Point mutations in a minibinder against a Bacillaceae acetyltransferase

The target was an acetyltransferase from Bacillaceae, or possibly one domain of it.

Target sequence: MIQRQDDARELIRRKVVDYNVEQLSKHVKTPLEKVAFVIEEEGELVGGVSGTMFWQHLHLDFLWVAENKRGNQYGKKLLKKIENLAEKKACNLILLDTFSFQAPGFYLRQGYEICGKVDNHPQGHTQYFFQKRLT

Starting binder sequence: VNLPLTLSQVKEGEVEVTAAKEDDPEIRGSVLKEKFYKEKLVKDFSSGKTLTVAVADVIRTYKSGETEDLAGMFFFDKDGNIVDYVVSN

The two are predicted to dock like this:
Amino acid sequence: MIQRQDDARELIRRKVVDYNVEQLSKHVKTPLEKVAFVIEEEGELVGGVSGTMFWQHLHLDFLWVAENKRGNQYGKKLLKKIENLAEKKACNLILLDTFSFQAPGFYLRQGYEICGKVDNHPQGHTQYFFQKRLT
Amino acid sequence: VNLPLTLSQVKEGEVEVTAAKEDDPEIRGSVLKEKFYKEKLVKDFSSGKTLTVAVADVIRTYKSGETEDLAGMFFFDKDGNIVDYVVSN
């Protein structure tokens, strides 16, 4: 019998994680690490980048620059910083998604390549999936 | 209003992309800065179709005469017709 049980979410996650551990070789199963870098000016947060690393890859979670600080290359500096950490941690791949109302052109100019898209998500917009191979 | 845009026109690098998709009345238009520099196949998960994507540098021109350097992705169906694009910073 199928029942709704929202509090089972962590249990289900654990079952899948245990299966993944069984399927993957030791050197692929790099520790999960959540990382972030920030730029502060005069005690104010003006930009930040965050990501999650595992399986020798970085997922770029968020990149943000305060509106009044855009055009100062902070986004590029933040992205380079987390990319360098990913390389130091032996990641060979960076993954992210972004939307048509954000700045997909930024990632194109940083050497990211589109690998997929979803139309009309959110409604009236497009979701883009990007990758960057590291060597 | 969008100009007719085909994959071969993007590869030749002389294509004006209208500002209509941008919804900014101060944008006069956009022109490909250089010839196409990347072409690849990409899966469109919404339709299940494989599209050709071309990537190019784009110059956006404002009514003021100012310009902005951007990047563009242009998506084409199997017949070489444009089905979508994005130009952004």

Every structure and binding outcome here came from a prediction, and none was measured.

With Phe45Ala, the binder was predicted to bind the target less tightly than the starting design, which served as the first reference. Phe45, in a binder loop, had rested against target Gly116 and Val118 while its backbone hydrogen-bonded to that of target Lys117. The alanine variant could not be placed reliably on the target. Alanine can make the same backbone bond, so the likely cause was the loss of the ring's broad nonpolar surface. Phe45 was kept.

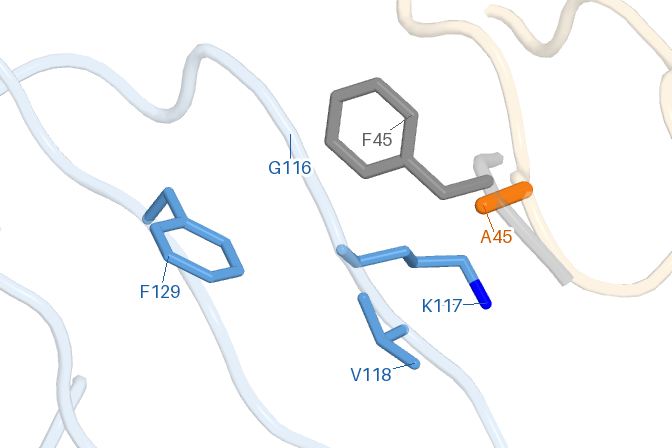
Phe45Ala, with the old side chain in gray, the new one in orange and target Gly116, Lys117, Val118 and Phe129 in blue. These views use one predicted model apiece and draw its polar contacts as dashes; the discussion ignores those that don't recur across predictions.

In silico, Lys43Glu made little difference to affinity for the target. Lys43, on the binder's second strand, had paired backbone to backbone with target Lys117. Glutamate only grazed target Gly116 and Lys117, and binder Val42 lost its contact with target Ile114. The interface seemed to tolerate both these losses and the reversed charge, and the reference stayed as it was.

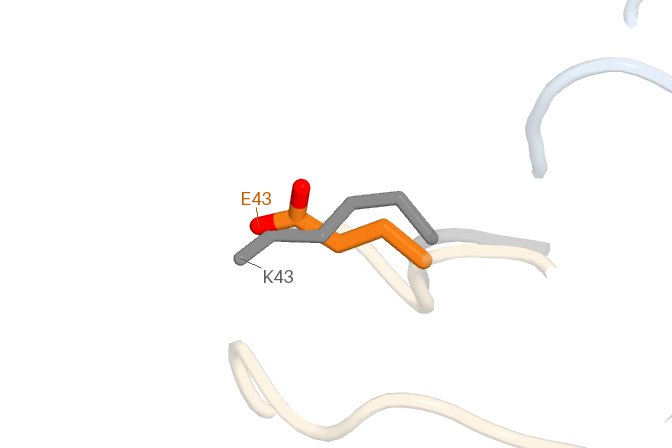
Lys43Glu, with no target residue close enough to be drawn.

The status of Phe45Trp was that predicted affinity stayed about level with the reference. Tryptophan preserved the loop's contacts with target Gly116 and Val118 and its backbone bond to target Lys117, and it also reached target Phe129. The patch apparently had room for a larger aromatic ring, but the added contact brought no clear gain, and this variant was not adopted.

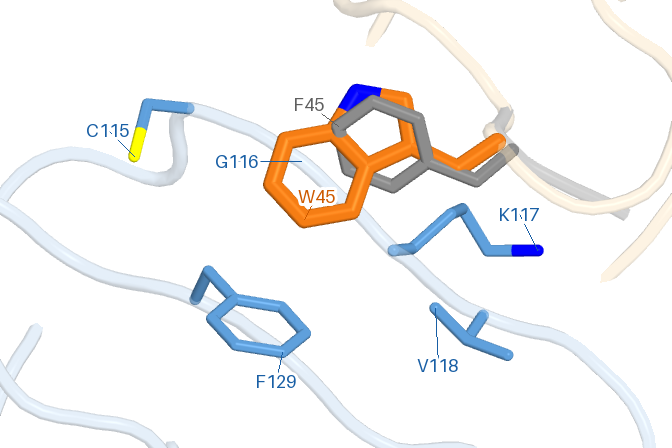
Phe45Trp beside target Cys115, Gly116, Lys117, Val118 and Phe129.

The change Lys40Ile left the binder's modelled hold on the target neither tighter nor looser. Lys40, on the second strand, had formed a salt bridge with target Glu113, hydrogen-bonded to the backbone of target Ile114 and leaned against that residue. Isoleucine retained only the packing, and binder Asp69 also lost its backbone hydrogen bond to target Arg109. The lysine's polar contacts may have been worth little overall, as is common where water competes for the same groups. Lys40 remained.

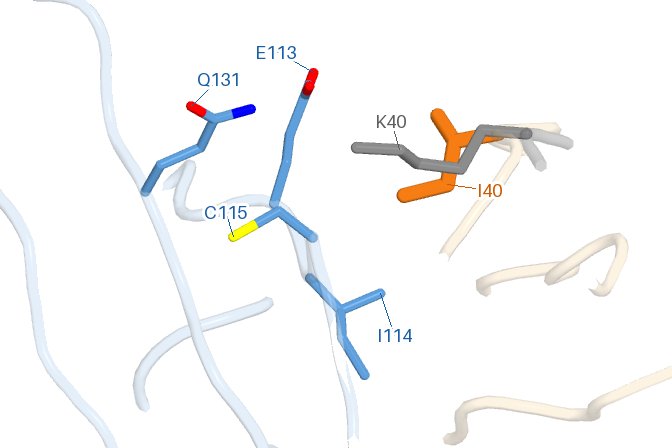
Lys40Ile beside target Glu113, Ile114, Cys115 and Gln131.

Under Leu51Asp, the interface with the target was expected to become weaker. Leu51, on the binder's third strand, had made only glancing contact with target Lys117, and the variant had no dependable bound structure. Although aspartate might seem a natural partner for a nearby lysine, it is costly to remove from water and poorly suited to a strand. The mutation may therefore have disturbed the binder's own packing, and it was dropped.

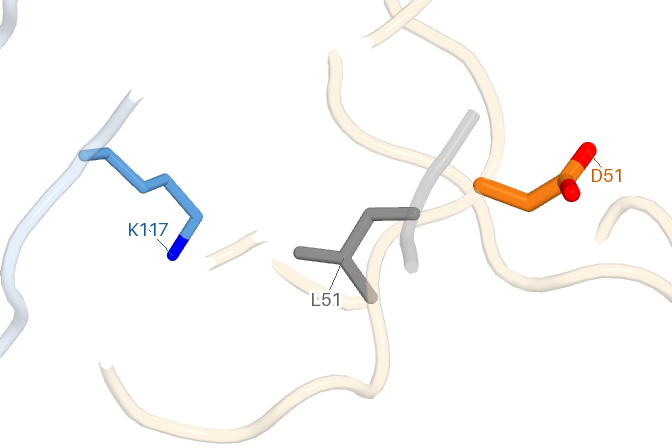
Leu51Asp next to target Lys117.

All told, the Asp44Asn variant was predicted to bind the target more strongly. Asp44, at the end of the binder's second strand, had lain against target Lys117 with its negative charge close to that of target Asp119. Asparagine kept the Lys117 contact and formed a hydrogen bond with Asp119. A neutral amide of nearly the same shape had plausibly turned a repulsion into an attraction. This variant became the reference.

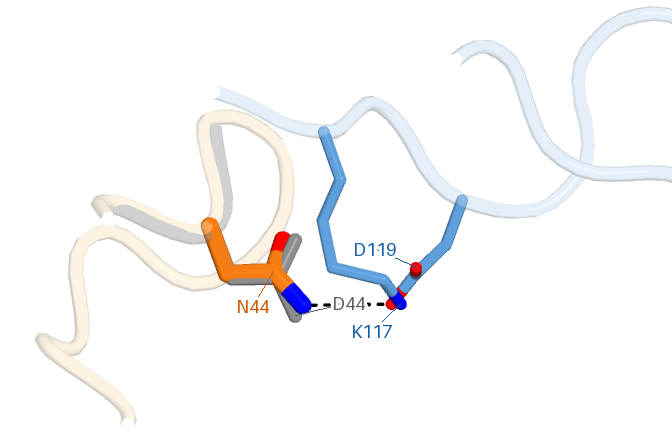
Asp44Asn with target Lys117 and Asp119.

With Phe45Trp, now added on top of Asp44Asn, the modelled binder appeared to bind the target more tightly. In this reference Phe45 already touched target Gly116, Val118 and Phe129 and shared a backbone hydrogen bond with target Lys117, and tryptophan had the same partners. The contacts thus did not explain why a previously neutral mutation now helped. Perhaps the larger ring could settle more fully once its neighbour no longer repelled target Asp119. The new reference carried Asp44Asn+Phe45Trp.

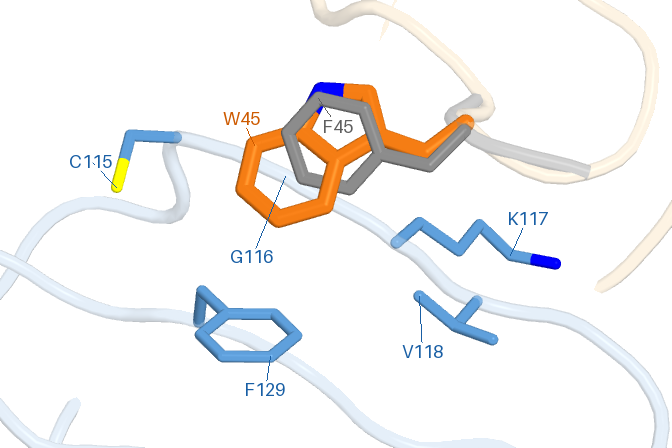
Phe45Trp among target Cys115, Gly116, Lys117, Val118 and Phe129.

In silico, Val31Thr left affinity for the target essentially unaltered. The position lay on the binder's second strand, and neither residue made lasting contact with the target. Threonine has the branched shape of valine with a hydroxyl in place of a methyl group, so it probably supported the strand about as well. The mutation was not carried forward.

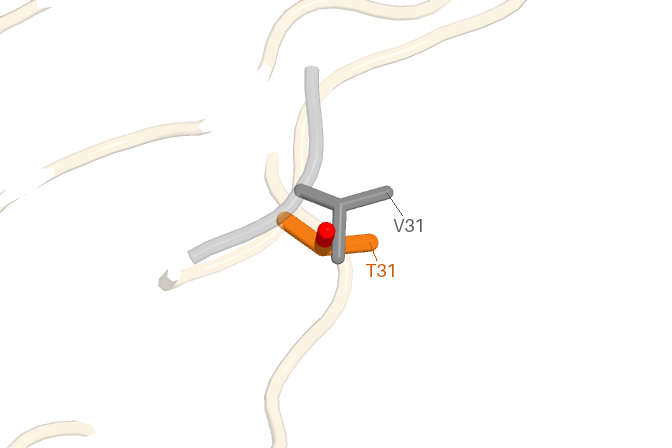
Val31Thr, with no target residue within drawing distance.

For Phe75Val, predicted affinity was greatly diminished versus the reference. Phe75, on the binder's fourth strand, had fitted against target Ile114, Lys117 and Tyr128, and with valine no convincing complex emerged. Valine is also hydrophobic and favors strands, which suggested that the position depended on the reach and flat face of the ring. A shorter side chain would probably leave a gap between the proteins. Phe75 stayed.

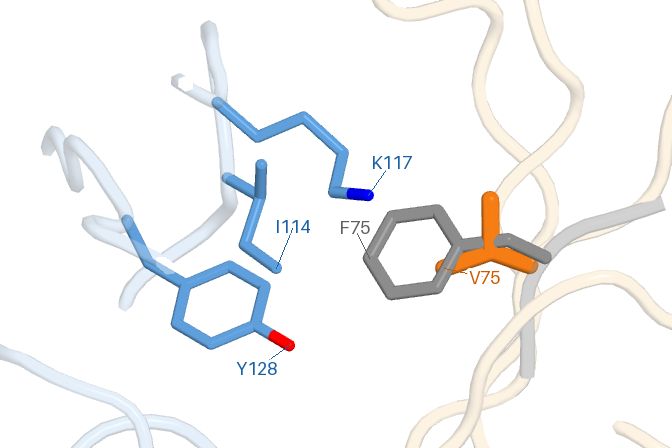
Phe75Val facing target Ile114, Lys117 and Tyr128.

The change Asn81Lys had no appreciable effect on the binder's computed hold on the target. Neither asparagine nor lysine at this binder loop position engaged the target in any consistent way. The new positive charge presumably had no partner across the interface, and the reference was unchanged.

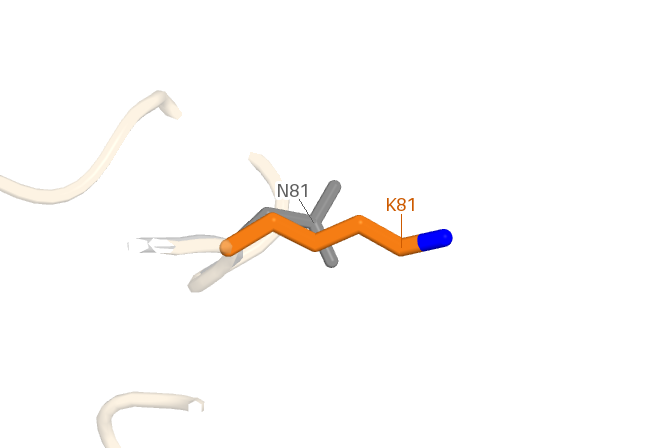
Asn81Lys, with no target residue near enough to show.

Under Leu41Pro, the predicted interface became neither stronger nor weaker. Position 41 lay on the second strand between binder Lys40 and Val42, but neither leucine nor proline held a steady contact with the target. Proline lacks a backbone NH and often disrupts strands, so its tolerance here may have been peculiar to this site. Leu41 was retained.

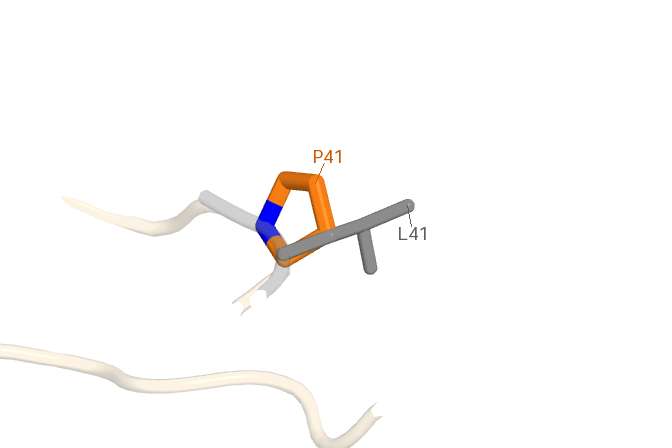
Leu41Pro, with no target residue close enough to appear.

All told, the Ala71Met variant was expected to bind the target far more weakly. Ala71, on the binder's fourth strand, had nestled against Gly105, Leu108 and Arg109 of a target helix. The methionine variant gave no trustworthy binding arrangement. A glycine on a helix face lets a partner approach very closely, so there was probably room for a methyl group but not for a long side chain. The mutation was discarded.

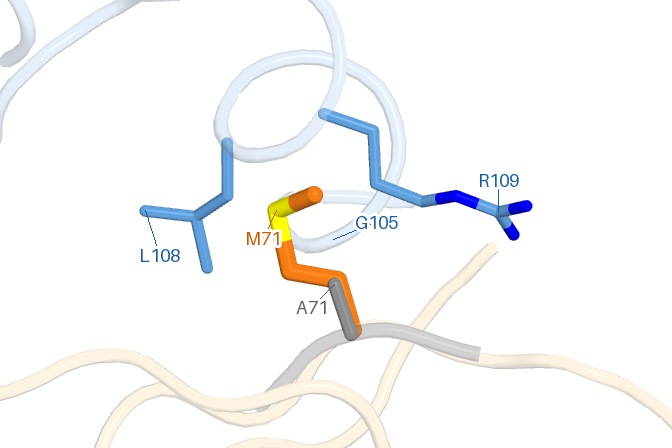
Ala71Met, with the variant laid onto the earlier design's pose beside target Gly105, Leu108 and Arg109.

With Asn44Gln, the binder was computed to bind the target much less tightly. Binder Asn44 had been hydrogen-bonded to target Asp119, whereas the glutamine variant could not be positioned with any certainty. Glutamine offers the same amide on a side chain one methylene longer. Set beside the result for aspartate, this suggested that removing the negative charge was not enough and that the amide also had to sit at a suitable distance. Asn44 was kept.

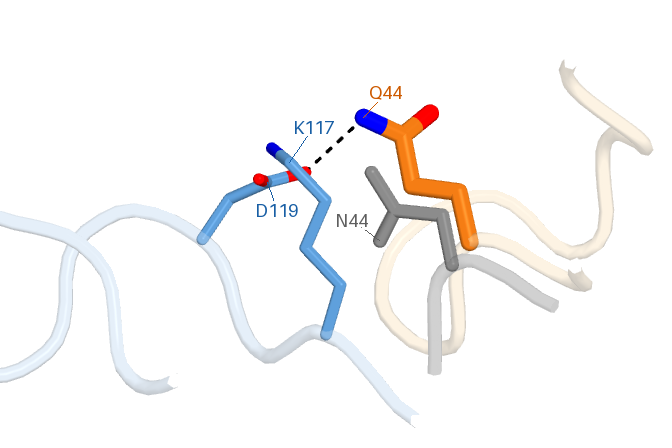
Asn44Gln near target Lys117 and Asp119.

In silico, Lys43Gly did not noticeably shift affinity for the target. Glycine maintained the second strand's backbone hydrogen bond with target Lys117, although binder Asp69 lost its backbone bond to target Arg109. Since both glutamate and glycine had been tolerated at this position, the lysine side chain probably contributed little. The reference stood.

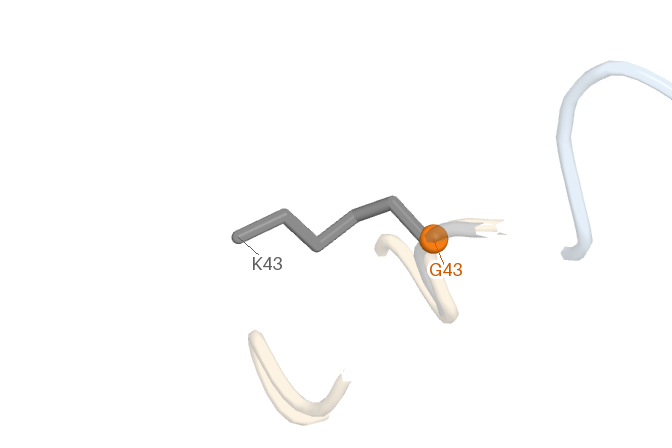
Lys43Gly, with no target residue in drawing range.

The status of Ser88Ala was a steep fall in predicted affinity from the reference. Ser88, on the binder's fifth strand, had touched target Ala103 and Pro104 and hydrogen-bonded to the backbone of target Gly105. No reliable complex was obtained with alanine, which differs from serine only by the missing hydroxyl. Backbone NH groups at the start of a helix lack partners within it, and the hydroxyl may have anchored the binder by satisfying one. Ser88 remained.

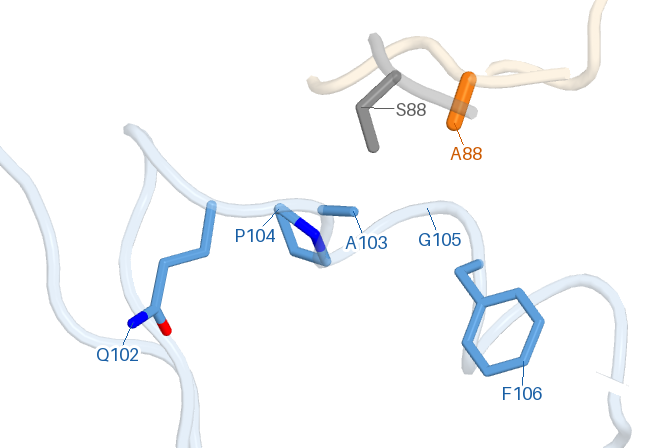
Ser88Ala beside target Gln102, Ala103, Pro104, Gly105 and Phe106.

The change Glu34Ile made the binder's predicted hold on the target far tighter. Neither glutamate nor isoleucine at this second-strand position had a persistent contact with the target, so the contacts did not account for the gain. Isoleucine favors strands more than glutamate does and might have steadied the sheet that carried the binding residues, though removing a negative charge could also have mattered. The mutation joined Asp44Asn+Phe45Trp in the reference.

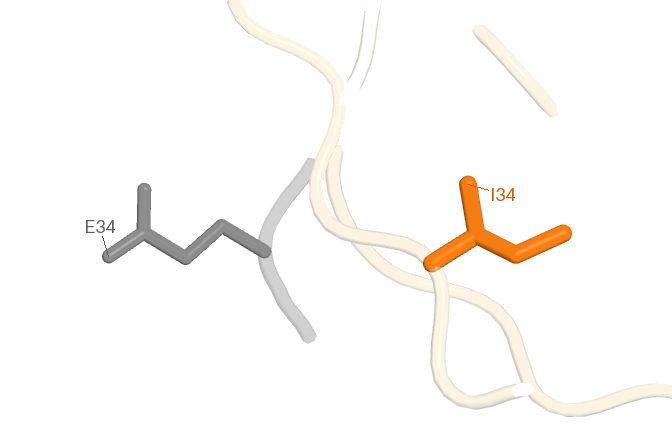
Glu34Ile, with the old binder laid onto the new pose and no target residue close enough to be drawn.

Under Val53Glu, the interface was expected to become much weaker. Val53, on the binder's third strand, had only brushed target Ile114, yet the variant could not be seated convincingly on the target. Glutamate would bring a charge next to a hydrophobic residue that binder Val42, Met73 and Phe75 also approached. The cost of burying that charge, or a disturbance of the sheet, was a likelier cause than the loss of so light a contact. Val53 was kept.

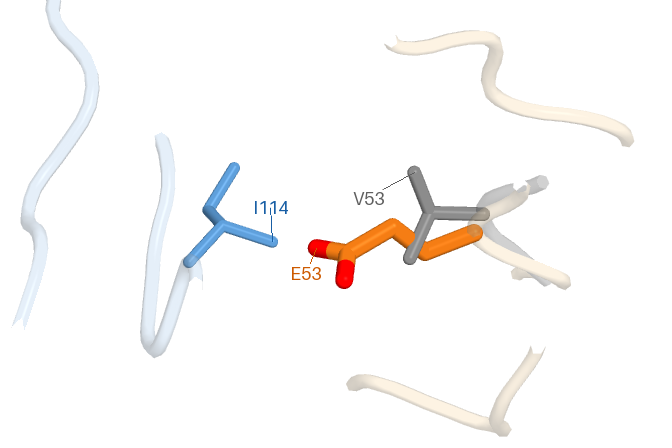
Val53Glu, with the variant laid onto the earlier design's pose next to target Ile114.

All told, the Glu66Lys variant was predicted to bind the target about as well as the reference. Position 66, on the binder's fourth strand, had no regular partner on the target with either side chain. The charge reversal was probably too far from the interface to matter, and it was not adopted.

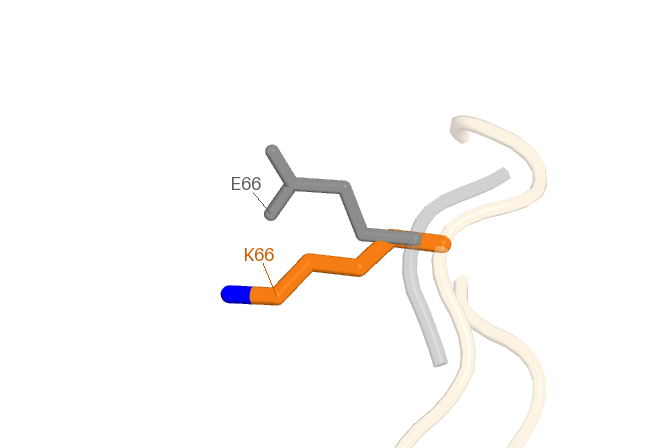
Glu66Lys, with no target residue near enough to be drawn.

The best design overall was Glu34Ile+Asp44Asn+Phe45Trp. Its predicted binding was far better than that of the starting design, and its interface was modelled with confidence.

Final binder sequence: VNLPLTLSQVKEGEVEVTAAKEDDPEIRGSVLKIKFYKEKLVKNWSSGKTLTVAVADVIRTYKSGETEDLAGMFFFDKDGNIVDYVVSN

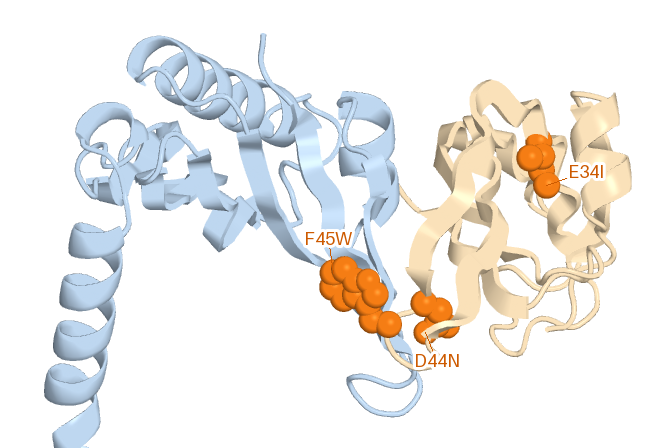
The whole final complex, with the target in pale blue, the binder in pale orange and the side chains changed by Glu34Ile+Asp44Asn+Phe45Trp as orange spheres.

Taken together, the predictions favored a binder that ran along the target strand from Glu113 to Asp119 and covered the adjoining nonpolar surface. Binder position 45 called for an aromatic ring over target Gly116, Val118 and Phe129, with tryptophan preferred only once Asn44 was present. At binder position 44, facing target Asp119, the short neutral amide of asparagine outdid both aspartate and glutamine. Binder position 75 favored a large ring against target Ile114, Lys117 and Tyr128. At the target helix, the preferences were a small side chain at binder position 71 and a hydroxyl at position 88 to meet the backbone of target Gly105. Isoleucine at binder position 34 was strongly favored despite having no steady contact with the target.

Binder Val42, Val55, Met73 and Val86 supplied further packing in the final model, and binder Lys38 and Asp84 formed salt bridges with target Glu113 and Lys117 respectively, but none of these was varied. Binder positions 31, 40, 41, 43, 66 and 81 accepted the substitutions tried without clear gain or loss. The predictions argued against shrinking the rings at binder positions 45 and 75, lengthening the side chains at 44 and 71, removing the hydroxyl at 88, and placing acidic residues at 44, 51 or 53.